# Side-chain replacements in a nanobody against the gamma-butyrobetaine hydroxylase-like N-terminal domain-containing protein of Nitrosomonadaceae

Target, gamma-butyrobetaine hydroxylase-like N-terminal domain-containing protein: MQVKTISSNIPNGTLEILWNDGKRQLFTHAFLRTRCQCAHCKSYRLQGKATDVVSPQLRISGIHPAGMYGVQFIFNDGHDRGIYPWTYLRDLAP

Starting nanobody, the first reference (both chains are numbered sequentially): QVQLQESGGGLVQAGGSLRLSCTASGRTFSIYTMGWFRQAPGKDREFVAAINRSGGSTDNAGSVKGRFTISRDNAKNTVYLQMNSLKPEDTAVYYCAAILMFPGLPGIKLMYWGQGTQVTVSS

Backbone model:
Amino acid sequence: MQVKTISSNIPNGTLEILWNDGKRQLFTHAFLRTRCQCAHCKSYRLQGKATDVVSPQLRISGIHPAGMYGVQFIFNDGHDRGIYPWTYLRDLAP
Amino acid sequence: QVQLQESGGGLVQAGGSLRLSCTASGRTFSIYTMGWFRQAPGKDREFVAAINRSGGSTDNAGSVKGRFTISRDNAKNTVYLQMNSLKPEDTAVYYCAAILMFPGLPGIKLMYWGQGTQVTVSS
Repeated sequence: MQVKTISSNIPNGTLEILWNDGKRQLFTHAFLRTRCQCAHCKSYRLQGKATDVVSPQLRISGIHPAGMYGVQFIFNDGHDRGIYPWTYLRDLAP
Repeated sequence: QVQLQESGGGLVQAGGSLRLSCTASGRTFSIYTMGWFRQAPGKDREFVAAINRSGGSTDNAGSVKGRFTISRDNAKNTVYLQMNSLKPEDTAVYYCAAILMFPGLPGIKLMYWGQGTQVTVSS
């Protein structure tokens, strides 16, 4: 499975992934923020301090490749450590 | 990344003309292929027109060939859609899109969308 298209709608705060097999996924930018797998976010969740509630106004401010196997999302709250492997994104459900 | 703002929509009689504009802010405009898409009520979003980074090559959907012209002004960070000989079936929300091949991954396309602007063509 490979990603074909990533579409960001900043006004609406949504991100769509189209896969080469025709699967379409639609996420909010805020949902993706709650699913960050960086060490800090994982540690915060293990301490019971994770928030599943973020501002619906939160936006992705940058989208960059992370090697060949994933994507980095940079968020406008300053969080920039989130790497999302393609296999992880494929299995996410909003 | 790029933020897009469409303008120029409105109400027009059949046979009339409109020019849509889409102004980009954020990253350098000249690295993007630009496109226009539209969505009529109850229908899927459809391709209308696209223009390459330099403005040297354009592509139009068959339903608008000869009537719509896409152009760009990289100095003003703006893409335009000139719509002539408008028909009621052109009624839709028109969306601007900025398109980039994902850096280092040429099989993956990255797209950014504007909010859209309403075009209504009365008979």

Interfaces are predicted and then scored by a computational model, so every structure and every change in binding described here is computed, not measured.

1. Mutant F102I, L110F is strongly disfavored by the calculation, and the reference stands. Both replacements lie in CDR3. In the reference, F102 sits against target residues I63, H64, P65, V71 and W86, while L110 touches I6 and I63. The mutant yields no reliable placement for either new side chain. One plausible reason is that isoleucine, lacking an aromatic ring, is a poor substitute among H64, P65 and W86, but the two changes are not separated.

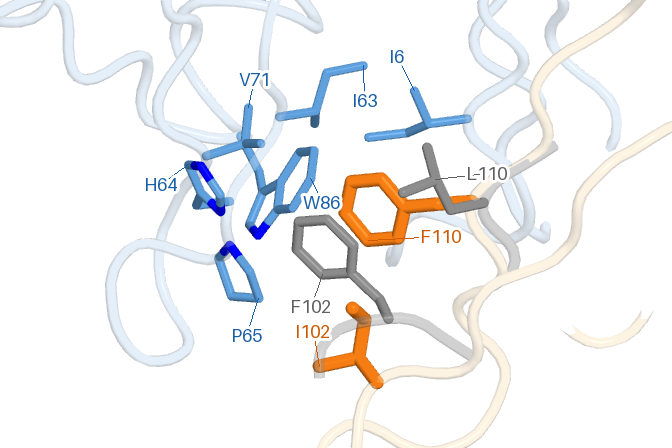
Close-up of F102I and L110F, with the old side chains in gray, the new ones in orange and target residues I6, I63, H64, P65, V71 and W86 in blue. Throughout, dashed lines are the polar contacts of just the one model drawn; only those that persist from model to model count as bonds in the text.

2. With F102A, P103R and Y112V combined in CDR3, the mutant underperforms the reference in silico by a wide margin. F102 fills the same hydrophobic patch as before, P103 makes only marginal contact with target P65, and Y112 rests on target S8. None of the three new residues is placed with confidence. Alanine is probably too small to cover the surface that phenylalanine covers, although the other two replacements may share the blame.

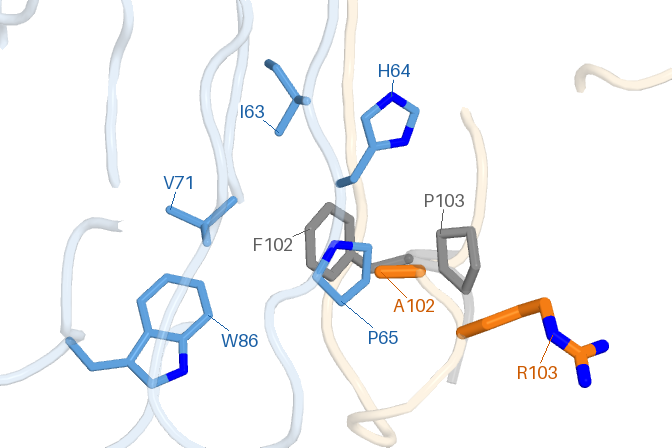
Close-up of F102A and P103R beside target residues I63, H64, P65, V71 and W86.

3. Replacements F102Y and K109H give a mutant that the calculation disfavors, plainly but not drastically. Y102 keeps P65 and loses I63, H64, V71 and W86. At 109, the backbone hydrogen bonds to the backbone of target K4 and I6 survive, but the side chain's contact with T5 is gone. Tyrosine's added hydroxyl is polar, which may suit this largely hydrophobic patch poorly; the share due to K109H is unknown.

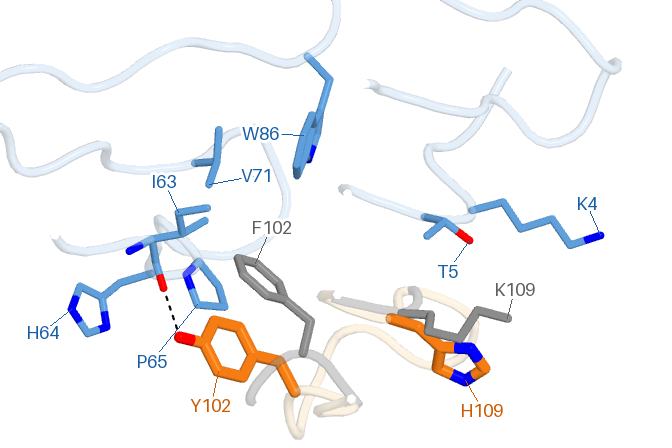
Close-up of F102Y and K109H, with target residues K4, T5, I63, H64, P65, V71 and W86.

4. Mutant P103L, I108L underperforms the reference in silico by a plain margin. L103 is as marginal against P65 as the proline was. L108 keeps the contact that I108 makes with target V3 and adds K4 and T5, so the mutant scores worse despite touching more of the target. The contacts do not explain this result, and the two replacements cannot be told apart.

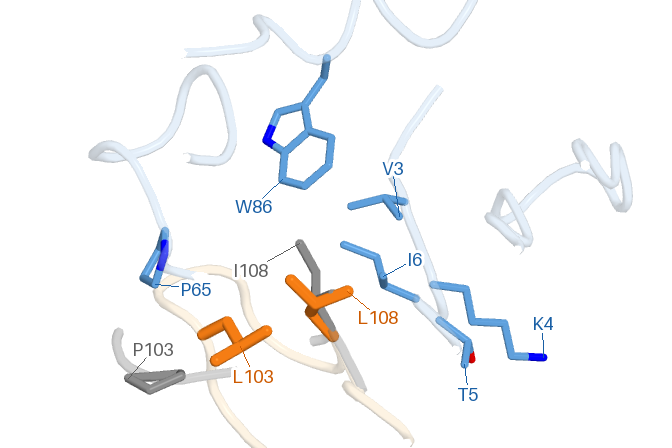
Close-up of P103L and I108L, with target residues V3, K4, T5, I6, P65 and W86.

5. Combining F102Y, P103G and L110G produces a mutant strongly disfavored by the calculation. No dependable pose emerges for any of the three positions, so the reference contacts of F102 with its patch and of L110 with I6 and I63 cannot be assumed to persist. Glycine has no side chain to offer those two isoleucines, and it also makes the loop more flexible; either effect could contribute, alongside the change at 102.

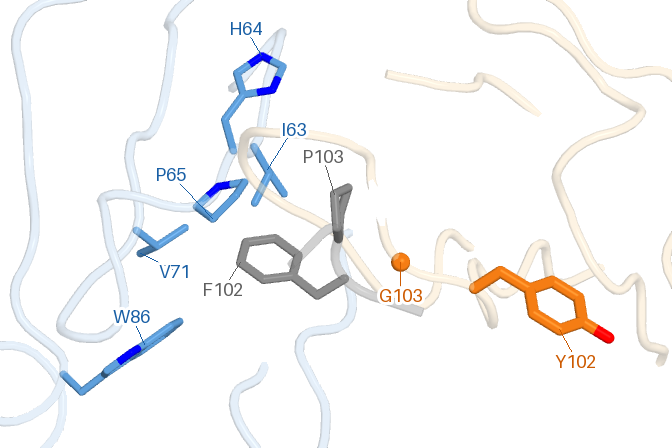
Close-up of F102Y and P103G, with the mutant laid onto the earlier design's pose near target residues I63, H64, P65, V71 and W86.

6. Mutant K109R, M111K is favored by the calculation, outperforming the reference plainly, and both replacements are carried forward. R109 retains the backbone hydrogen bonds to K4 and I6 but no longer touches T5. K111 likewise retains its backbone hydrogen bonds to I6 and S8 and still touches S7, though not T5. Nearby, L110 loses I63. A polar lysine may sit more comfortably than methionine beside the serines, but the pair is tested only together.

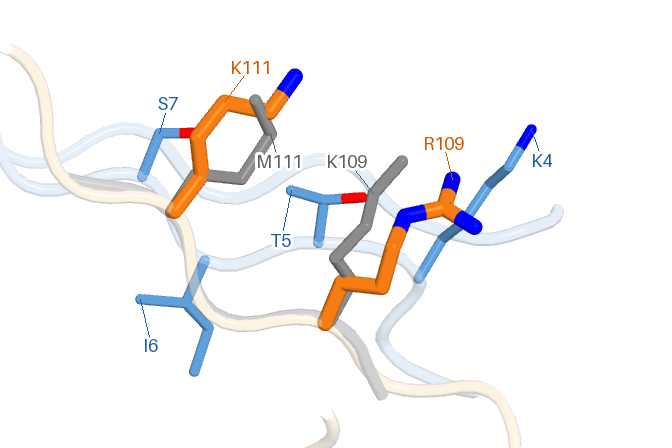
Close-up of K109R and M111K, with target residues K4, T5, I6 and S7.

7. Against this new reference, the mutant carrying F102L, R109I and L110I is strongly disfavored by the calculation. L102 holds on to P65 alone, giving up I63, H64, V71 and W86. I109 preserves the backbone pairing with K4 and I6, and I110 touches I63 as well as I6. Elsewhere, I108 reaches W86 and K111 reaches T5. These gains do not compensate, perhaps because leucine has no aromatic ring to set against the patch.

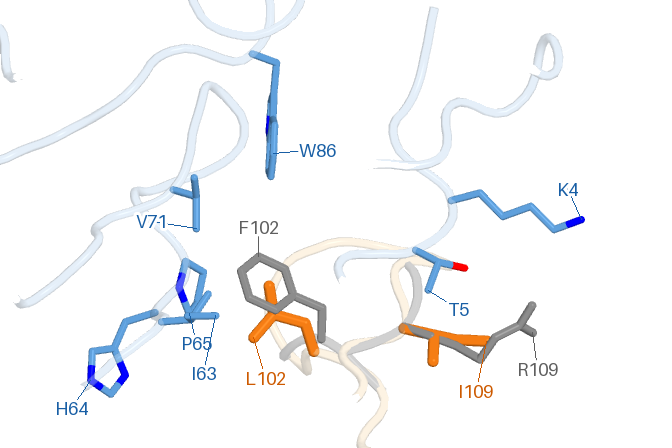
Close-up of F102L and R109I, with target residues K4, T5, I63, H64, P65, V71 and W86.

8. Replacements F102L, R109F and L110I make a mutant that falls far below the reference in silico. It differs from the preceding one only at 109, where phenylalanine now stands in place of isoleucine, and here the model cannot settle any of the three residues. Both mutants remove the positive charge of R109 and the aromatic ring of F102, and either loss could matter; no single replacement is isolated.

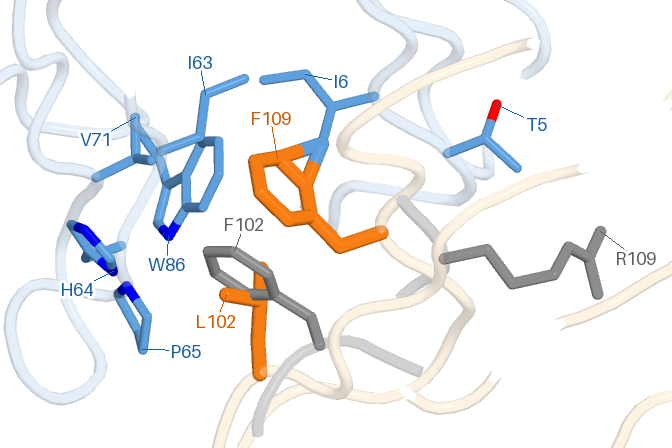
Close-up of F102L and R109F, with target residues T5, I6, I63, H64, P65, V71 and W86.

9. Mutant R109K, L110S is strongly disfavored by the calculation. In the reference, R109 pairs through its backbone with K4 and I6, and L110 touches I6; in the mutant neither position is modelled with confidence. Serine is small and polar, a likely mismatch for an isoleucine. Lysine at 109 is the milder change, since it keeps the positive charge, yet its own effect is not resolved.

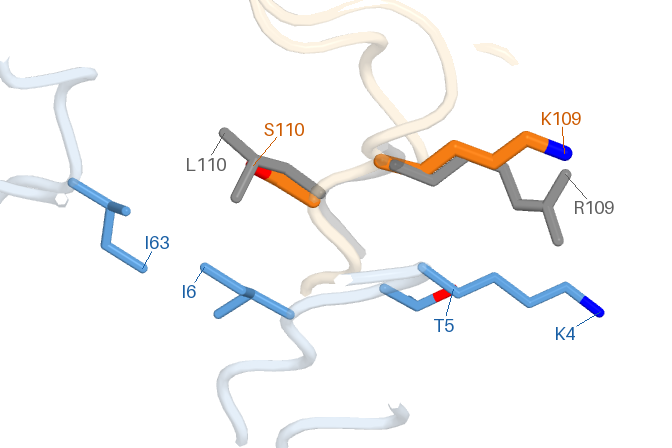
Close-up of R109K and L110S, with target residues K4, T5, I6 and I63.

10. The single replacement L110M gives a mutant that underperforms the reference in silico, by a plain margin. Because nothing else changes, the effect belongs to this position. M110 touches both I6 and I63, whereas L110 touches only I6, so contact alone does not account for the loss. Methionine's more flexible side chain may be costlier to hold in place.

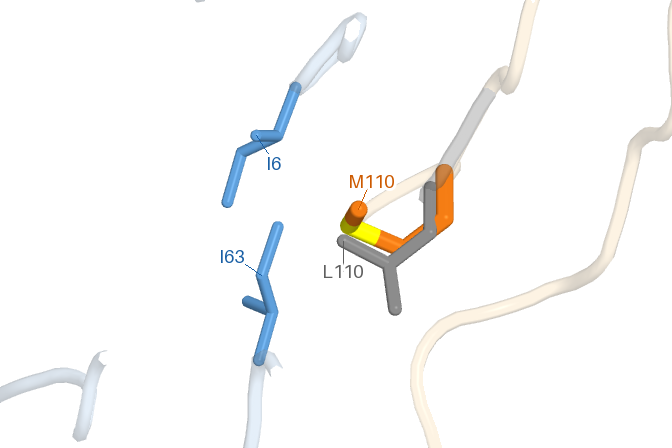
Close-up of L110M, with target residues I6 and I63.

11. Mutant F102M, L110W, Y112N is strongly disfavored by the calculation, and its three new CDR3 residues have no trustworthy placement. The reference residues meet the hydrophobic patch, I6 and S8 respectively. Methionine lacks phenylalanine's ring, tryptophan is much bulkier than leucine, and asparagine is smaller than tyrosine and not aromatic. Any of these mismatches might contribute.

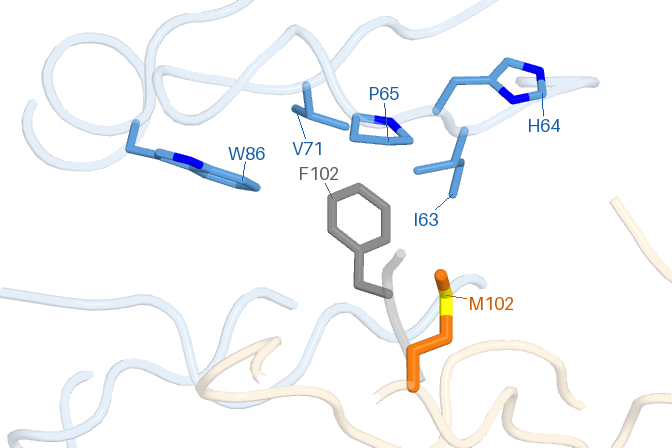
Close-up of F102M, with the mutant laid onto the earlier design's pose near target residues I63, H64, P65, V71 and W86.

12. Replacements R27I, in CDR1, and M101P and I108V, in CDR3, give a mutant that plainly outperforms the reference in silico; all three are carried forward. Positions 27 and 101 have no steady target contact before or after, and V108 stays on V3 as I108 did. The neighbors change more: F102 gains I6, L110 regains I63 and Y112 gains I10. Proline's rigidity may help to shape the loop, but no replacement can be credited singly.

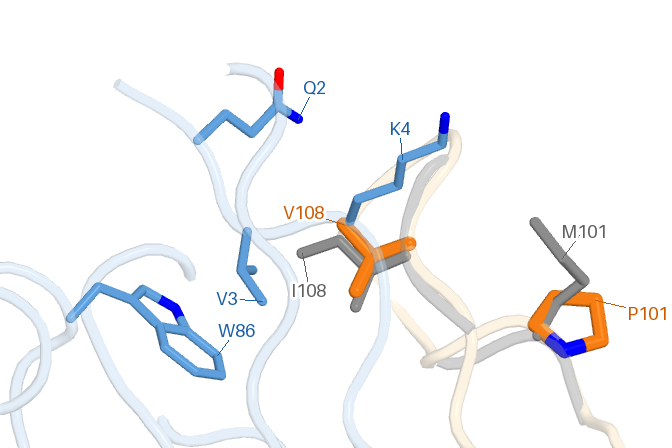
Close-up of M101P and I108V, with target residues Q2, V3, K4 and W86.

13. Mutant V108L, a single replacement on the updated reference, is disfavored by the calculation to a plain degree. L108 touches V3, K4, T5, I6 and W86, where V108 touches only V3, yet F102 loses its contact with I6. The larger leucine possibly crowds its surroundings, so that its own additional contacts come at a neighbor's expense.

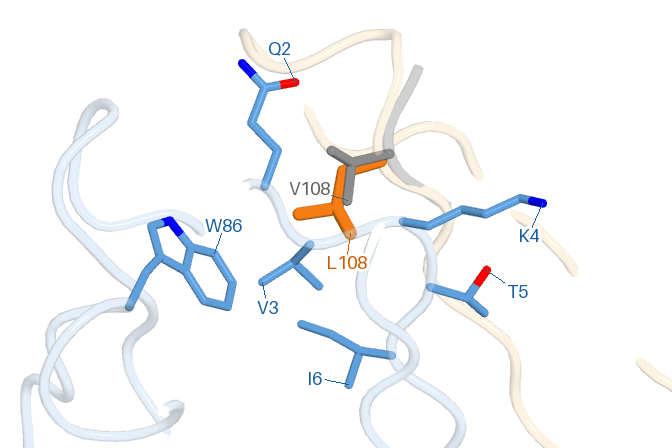
Close-up of V108L, with target residues Q2, V3, K4, T5, I6 and W86.

14. The single CDR3 replacement L100R yields a mutant that is favored by the calculation, plainly ahead of the reference, and it is carried forward. Neither L100 nor R100 has a steady contact with the target, so the contacts do not explain the gain. A charged arginine is generally better suited than leucine to a solvent-exposed position, which may be relevant here.

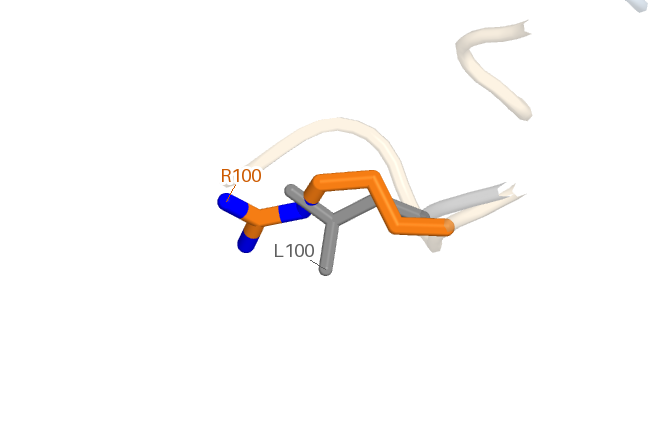
Close-up of L100R, where no target residue is close enough to be drawn.

15. Combining T33S in CDR1 with R109P in CDR3 gives a mutant that underperforms the new reference in silico by a large margin. T33 has no steady target contact, whereas R109 pairs through its backbone with K4 and I6. Neither new residue is confidently placed. Proline lacks the backbone N-H that other residues offer for hydrogen bonding, making it a natural suspect, though T33S is not tested separately.

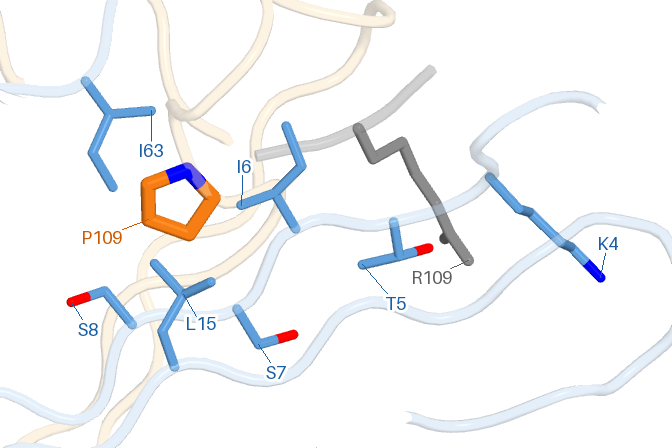
Close-up of R109P, with the mutant laid onto the earlier design's pose near target residues K4, T5, I6, S7, S8, L15 and I63.

16. Mutant F102W, L105A, Y112R is strongly disfavored by the calculation. W102 keeps I6, I63, H64 and P65 and adds V71 and W86. A105, however, loses the contacts of L105 with M68 and W86, and R112 grazes S8 and I63 where Y112 rests firmly on S8 and I10. Alanine is probably too short to replace leucine here, but the three effects remain entangled.

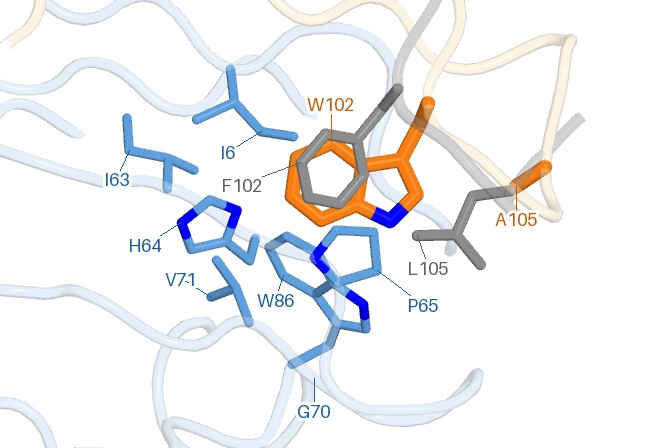
Close-up of F102W and L105A, with target residues I6, I63, H64, P65, G70, V71 and W86.

The best design overall is therefore the L100R mutant, which also carries R27I, M101P, I108V, K109R and M111K. It strongly outperforms the starting nanobody in silico; whether it binds in reality is unknown.

Final design: QVQLQESGGGLVQAGGSLRLSCTASGITFSIYTMGWFRQAPGKDREFVAAINRSGGSTDNAGSVKGRFTISRDNAKNTVYLQMNSLKPEDTAVYYCAAIRPFPGLPGVRLKYWGQGTQVTVSS

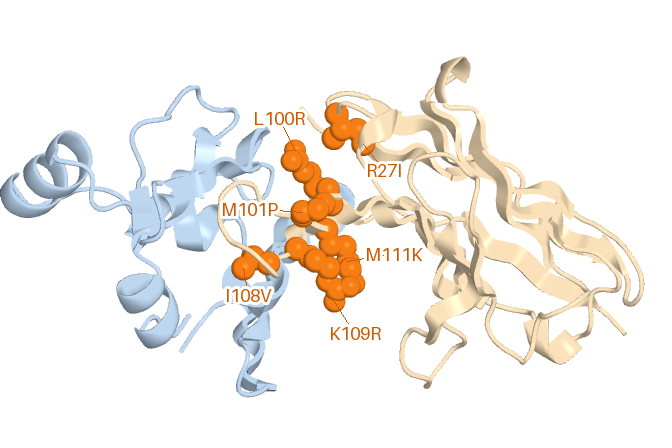
The whole final complex, with the target in pale blue, the binder in pale orange and the side chains that differ from the start shown as orange spheres.

What this target wants, as far as the predictions show, is a hydrophobic CDR3 running alongside the strand from K4 to N9 and reaching the patch around I63, H64 and P65. They favor phenylalanine at 102: every mutant that changes it scores worse, though always with other replacements present. At 110 they favor leucine, over methionine in a direct test and over smaller, bulkier or polar residues in combinations. Valine at 108 is preferred to leucine, a warning that more contacts need not mean better predicted binding. Arginine at 109 and lysine at 111 are favored as a pair, with their backbones bonded to the strand; proline at 109 is best avoided. Leucine at 105 and tyrosine at 112 appear worth keeping, on less certain evidence. Finally, L100R shows that a position without target contact can still matter to the calculation.